The binder covered an acidic stretch of β-strands, the loops around them and one side of a neighbouring helix on a type II toxin-antitoxin system HicB family antitoxin from Rossellomorea marisflavi. Structures and outcomes were all computed, so every statement about binding is a prediction from a model.

Target sequence: MSSVIYKYYAVIEEEQEEDGSSAFIVSFPDLDNVFTDGDTLEEAVKHAWEVLVSMLWICEEDGTPFSPPSPVSTLKDRLKEGDSLVLIEVDTDKDGLE

Starting antibody Fv: VH: EVQLQESGPSLVKPSQTLSLTCSVTGDSKDSNYDSWIRKFPGNKLEYMGYIHKEFDDYYHPSLKSRISITRDTSKNQHYLQLSSVTTEDTATYYCANNLPKYWGEGTLVTVSA VL: DIVLTQSPATLSVTPGDSVSLSCRASQSLFRFLHWYQQKSHESPRLLIKYTDTLTSGIPSRFSGSGSGTDFTLSINSVETEDFGMYFCQQLFMSGNTFGGGTKLEIK

The predicted pose of the binder on its target:
């Protein structure tokens, strides 16, 4: 029996709010319409994990195809100064199927 | 302070293309997501779509054949084009960025013969 | 497509009352539901993101709860400035959608 484990890079971009605080905007270069945010980098990473596992679980249930993850080398050229690139690992059998 | 302002025609004839501009001013320079939302008579909101600076676009399925969202980062502007409008496209149009947190003031567009 | 159904469509209350507004989704949204307020002649304003996280500057009388398909926005001791429209919104692969709204009005 094999576990279904996915590893996708999230790009996290920091934006300044009007009150001087930061917002951390999360996107997934390889997945359409998969994004979220957080008030801190740690929160944004947690939300990235949640949205990724939830979206991939739905795609598996619906039979909707999704792009495979890109090698990190192809993503680095697309980042802007200050962006964070974070590897998110999810297991749709273990994390999304309760 | 980040401010978004819609501009464009307030009256468009059926079958024409609606073109709106969103201008962003203030401290926020580069929006990650540039989006458009509209509010119909009767207080119904519709998320029309977004574009991301680098990665993905999204358009509401009912609008996919008629909508285009584009941007000019050198001018801090993004644009809505909606072709083949009908009276059912009469709405207040808002530009926005992010999820969306910053909204423009909205502009009423009436589609009428 | 994910459908968001808000109820009631209109809620008439007296200032000082506590109220709950419902948003139900046609499929699980996990925690990915947001609440907006729109007062007359104003743009929408984000109140709560991700079910229960209050946006900076929003009074603590607002709170959110729920998960999966059933979500609630609660207002403890409604103030006169709270009257207006309230919308729920979801962010998933099927696209962003808004609920039909609940009008909170003075009785």

The prefixes H: and L: mark the binder's heavy and light chains, and residues without one belong to the target. Numbering runs sequentially along each chain, not by an antibody scheme. Each design was built on and compared with the template, the best design up to that point.

## Design 1: H:Y33H

H:Y33H, in CDR-H1, left predicted affinity about unchanged. H:Tyr33 had rested on the strand residues Ile25 and Phe35, and the smaller histidine kept only Phe35. A new hydrogen bond from H:His52 to Glu13 may have made up the difference.

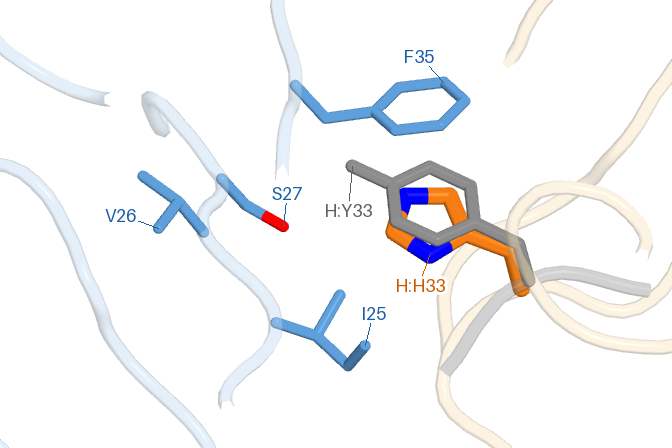
H:Y33H near Ile25, Ser27 and Phe35, with the old side chain gray, the new one orange and target residues blue. These views use one predicted model apiece and draw its polar contacts as dashes; some don't hold up in repeat predictions, and the text doesn't count them.

## Design 2: H:K53R

With H:K53R in CDR-H2, the Fv was predicted to bind more tightly. The lysine had only leaned against Lys80. Arginine stayed beside that like charge but added salt bridges to Glu13 and Asp83, probably helped by its longer reach and broad guanidinium group. H:Tyr33 also gained a hydrogen bond to Ser27. This design became the template.

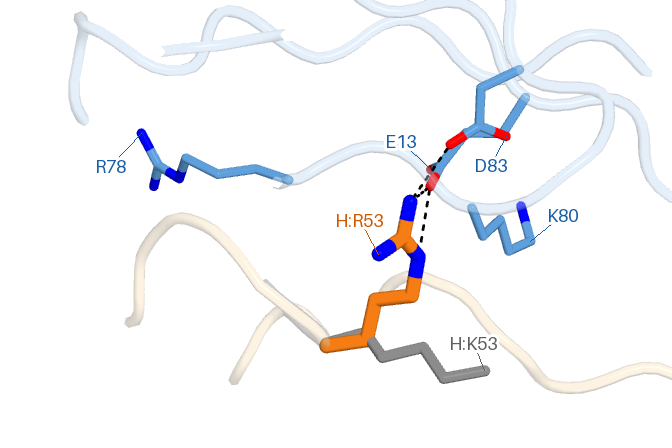
H:K53R with Glu13, Arg78, Lys80 and Asp83.

## Design 3: H:Y33I

H:Y33I gave a poorer predicted binder. Isoleucine still touched Phe35 but lost Ile25 and the hydrogen bond to Ser27, and nearby polar contacts rearranged. Since histidine had given up Ile25 harmlessly on the earlier template, the missing ring or hydrogen-bonding group may have mattered more.

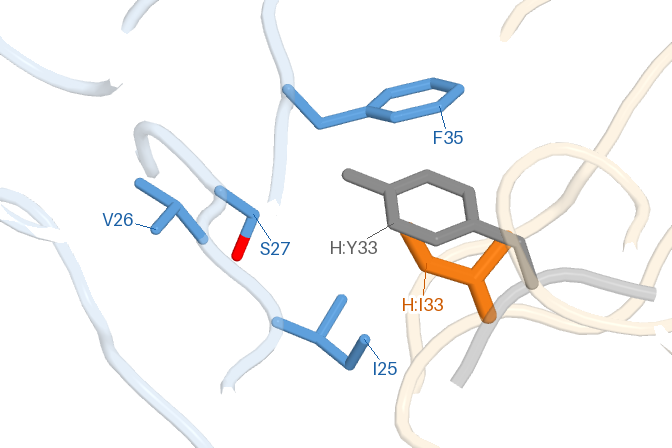
H:Y33I beside Ile25, Val26, Ser27 and Phe35.

## Design 4: H:Y102K

Predicted binding held level after H:Y102K in CDR-H3. The tyrosine had hydrogen-bonded to Glu17 and lain against Glu18, while lysine found no lasting partner despite those acids. The tyrosine's contacts apparently contributed little, and the swap was not kept.

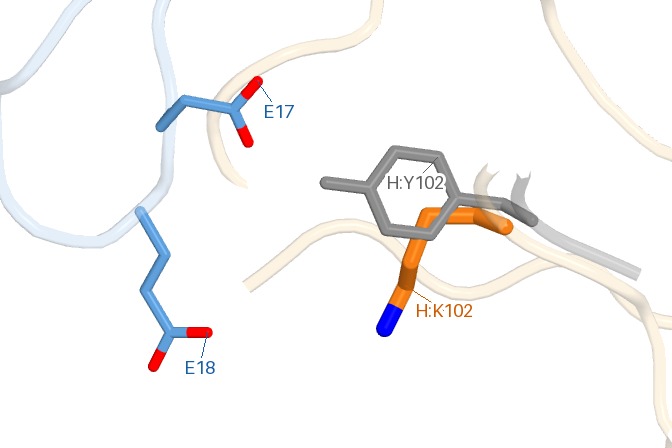
H:Y102K next to Glu17 and Glu18.

## Design 5: H:F55L/H:K101Y

H:F55L/H:K101Y brought a large predicted loss. In the template, H:Phe55 of CDR-H2 sat against Val11, Ser27, Pro29 and Arg78, and H:Lys101 of CDR-H3 formed a salt bridge with Glu17. The variant could not be placed reliably on the target, so the cost of losing the ring could not be separated from that of losing the charge.

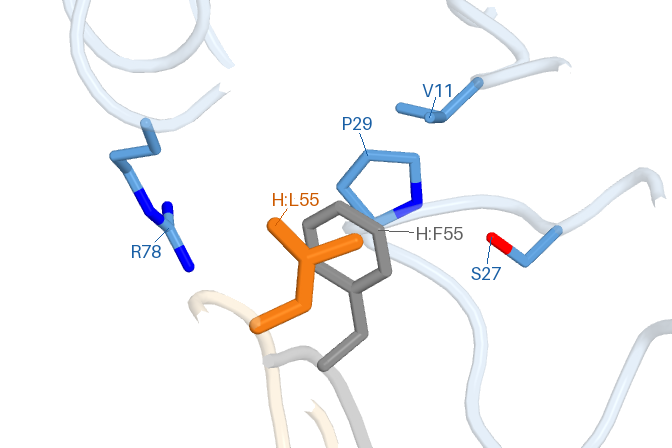
H:F55L with Val11, Ser27, Pro29 and Arg78.

## Design 6: L:K49E

Predicted affinity fell steeply with the framework swap L:K49E. L:Lys49 had formed salt bridges with Asp37 and Asp39. No trustworthy binding geometry emerged for the variant, plausibly because glutamate turned that attraction into repulsion.

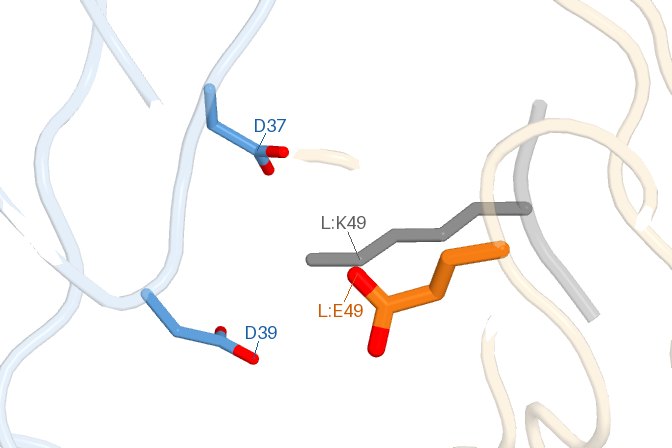
L:K49E with Asp37 and Asp39.

## Design 7: H:N32H/H:E54W

The H:N32H/H:E54W design was predicted to bind more weakly. In CDR-H1, histidine contacted Glu13 but lost the asparagine's hydrogen bonds to Glu15. In CDR-H2, tryptophan lay against Val11, Arg78 and Leu79, giving up the glutamate's salt bridge to Arg78 and perhaps crowding H:Phe55, which lost Val11. Either swap could have been responsible.

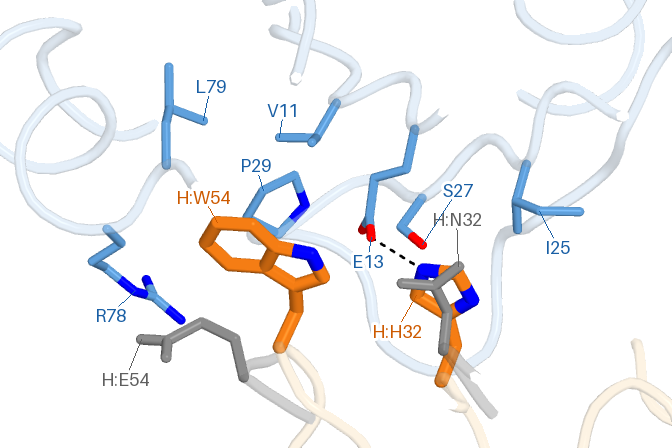
H:N32H/H:E54W among Val11, Glu13, Ile25, Ser27, Pro29, Arg78 and Leu79.

## Design 8: H:F55W

H:F55W made no real difference to predicted affinity. Tryptophan preserved the phenylalanine's contacts with Val11, Ser27, Pro29 and Arg78 and extended to Leu79. The patch seemed to accept a larger ring without rewarding it, and the template kept H:Phe55.

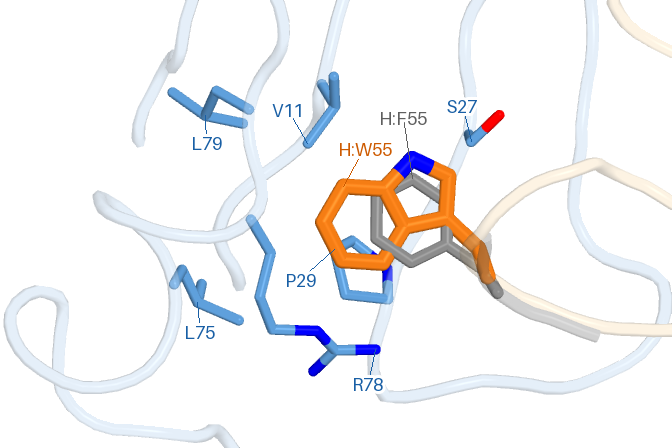
H:F55W with Val11, Ser27, Pro29, Leu75, Arg78 and Leu79.

## Design 9: H:F55M

H:F55M lowered predicted affinity. Methionine held on to Val11 and Pro29 but not Ser27 or Arg78, and neighbouring H:Asp56 lost its hydrogen bond to the Asn33 backbone. Set beside the tryptophan result, this suggested that a flat aromatic face covered the patch better than a flexible hydrophobic chain.

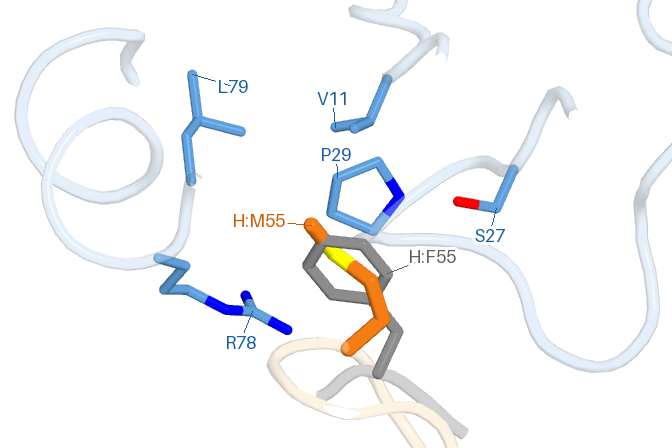
H:F55M near Val11, Ser27, Pro29, Arg78 and Leu79.

## Design 10: L:K49Y

L:K49Y made a far poorer predicted binder. Tyrosine could not replace the lysine's salt bridges to Asp37 and Asp39, and the modelled complex was too uncertain to read. Because this side chain was neutral, repulsion was not needed for a loss here; removing the positive charge may have been enough, though bulk could have contributed.

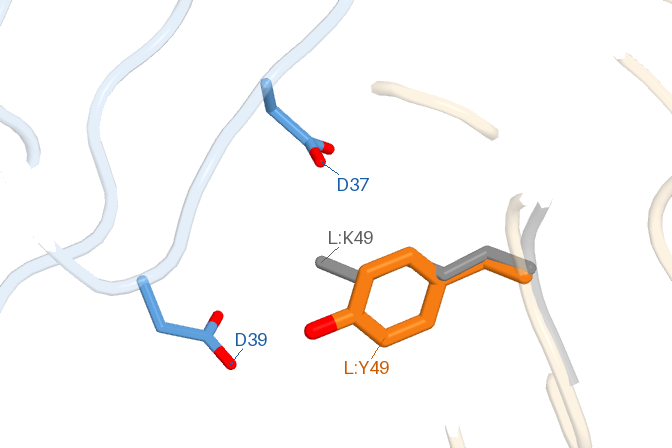
L:K49Y laid onto the earlier design's pose, with Asp37 and Asp39.

## Design 11: H:N32G

Predicted affinity rose sharply with H:N32G. The asparagine had touched Glu13 and hydrogen-bonded to Glu15, whereas glycine bonded to both through its backbone. Around it, H:Asp30 came against Lys80, H:Ser31 against Glu13 and H:Asn98 against Ile25, although H:Arg53 lost its salt bridge to Glu13. Removing the side chain probably let CDR-H1 settle closer to the strands. This design became the template.

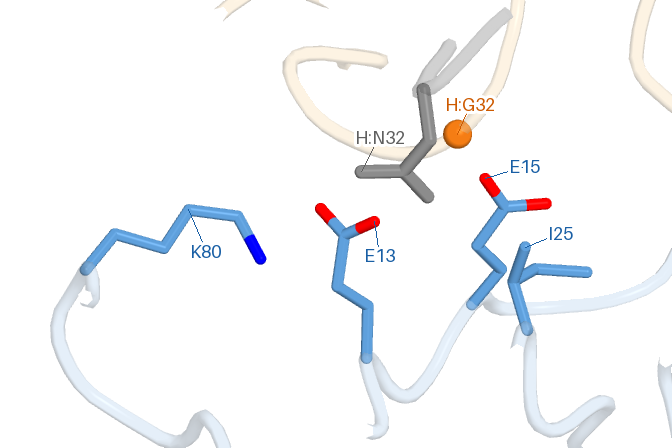
H:N32G with Glu13, Glu15, Ile25 and Lys80.

## Design 12: L:F32A

L:F32A, in CDR-L1, was a predicted loss. The phenylalanine had covered Glu50, Val51 and Ser54 on the helix, while alanine only grazed Ser54. L:Phe30 also lost Ile58, and L:Tyr50 its hydrogen bonds to Asp37, so the ring may have steadied its neighbours too.

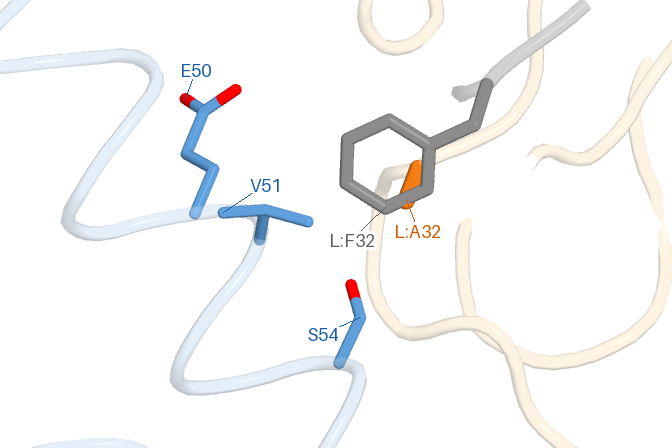
L:F32A facing Glu50, Val51 and Ser54.

## Design 13: H:K101R/L:N96F

H:K101R/L:N96F produced a better predicted binder. H:Lys101 had paired with Glu17. Arginine instead lay on Ala23, formed salt bridges with Asp37 and Asp39, and hydrogen-bonded to the Gly38 backbone, while L:Lys49 lost Asp37. In CDR-L3, both the old asparagine and the new phenylalanine scarcely reached Asn33, though H:Asp56 and H:Asp57 gained hydrogen bonds to that residue. The arginine's contacts offered the more visible explanation, but neither swap was tested alone. Both passed into the template.

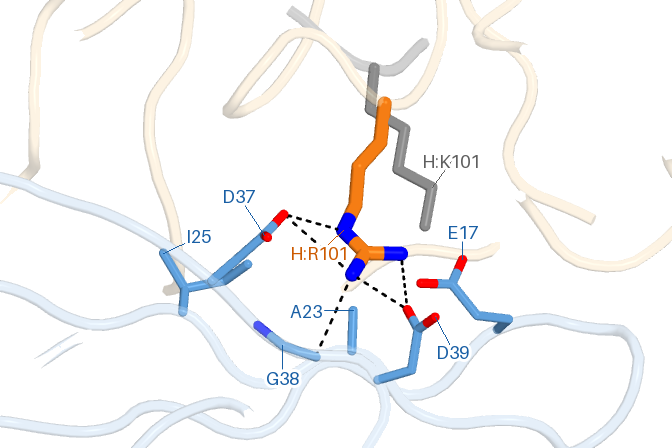
H:K101R among Glu17, Ala23, Ile25, Asp37, Gly38 and Asp39.

## Design 14: H:F55G/L:F30I

With H:F55G/L:F30I, the Fv was predicted to bind much more weakly. Glycine left the Val11, Ser27, Pro29 and Arg78 patch without a steady partner at this position. In CDR-L1, isoleucine kept Ser54 and Leu97 but lost Ile58. The methionine result made the missing H:Phe55 ring a likely contributor, but each swap's share remained unknown.

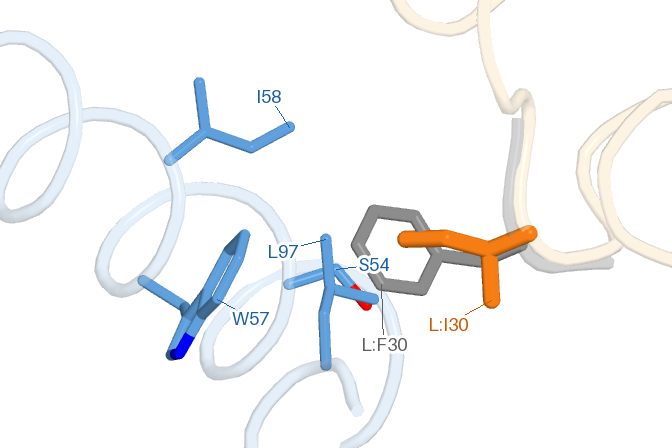
L:F30I with Ser54, Trp57, Ile58 and Leu97.

## Design 15: L:K49H

L:K49H caused a large drop in predicted affinity. The lysine's salt bridge to Asp39 gave way to a histidine hydrogen bond to Asp37, and adjacent L:Tyr50 lost its bonds to Thr36 and the Asp37 backbone while gaining Glu50. Histidine is shorter and mostly uncharged at neutral pH, so this site seemed to need the lysine's charge and reach even with H:Arg101 present.

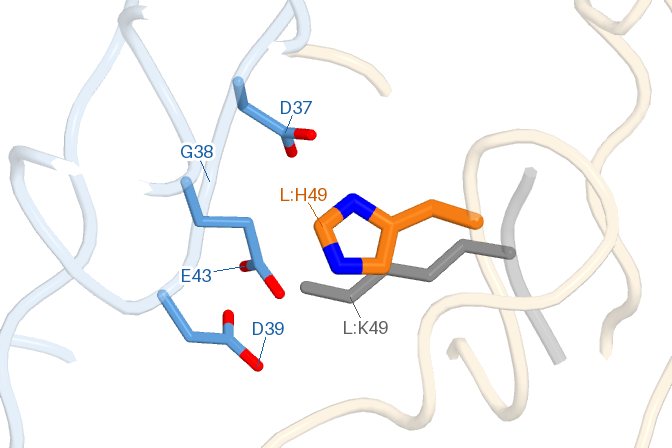
L:K49H near Asp37, Gly38, Asp39 and Glu43.

## The best design

Design 13 was the best overall and a far better predicted binder than the start, with a confidently modelled interface. It carried H:N32G/H:K53R/H:K101R/L:N96F.

Final sequence: VH: EVQLQESGPSLVKPSQTLSLTCSVTGDSKDSGYDSWIRKFPGNKLEYMGYIHREFDDYYHPSLKSRISITRDTSKNQHYLQLSSVTTEDTATYYCANNLPRYWGEGTLVTVSA VL: DIVLTQSPATLSVTPGDSVSLSCRASQSLFRFLHWYQQKSHESPRLLIKYTDTLTSGIPSRFSGSGSGTDFTLSINSVETEDFGMYFCQQLFMSGFTFGGGTKLEIK

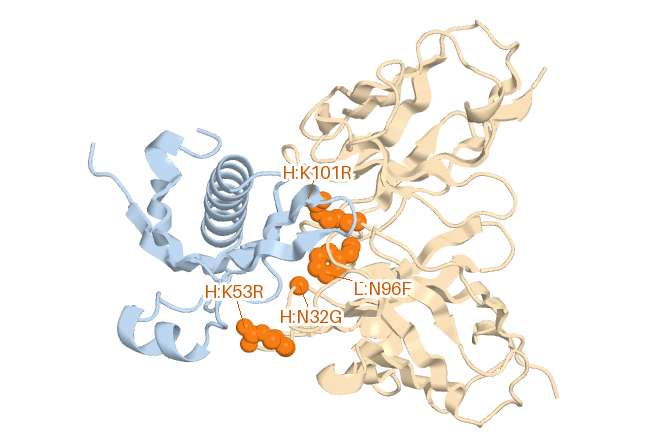
The whole final complex, with the target pale blue, the binder pale orange and side chains that differ from the start as orange spheres.

## What the target wanted

The predictions favored long, positively charged side chains facing the target's acids: L:Lys49 at Asp39, H:Arg53 at Asp83 and, on evidence from a paired swap, H:Arg101 at Asp37 and Asp39. Added charge without a steady partner, as in H:Y102K, brought no predicted gain.

They also favored aromatic rings on the less polar patches: phenylalanine or tryptophan at H:55 over Val11, Pro29 and Arg78, L:Phe32 on the helix, and tyrosine or histidine at H:33 against Phe35. L:Phe92 covered more of the helix but was never varied. At H:32, glycine did best, meeting Glu13 and Glu15 with its backbone.

The swaps to avoid, on these predictions, were acidic or neutral replacements for L:Lys49 and non-aromatic side chains at H:33, H:55 or L:32.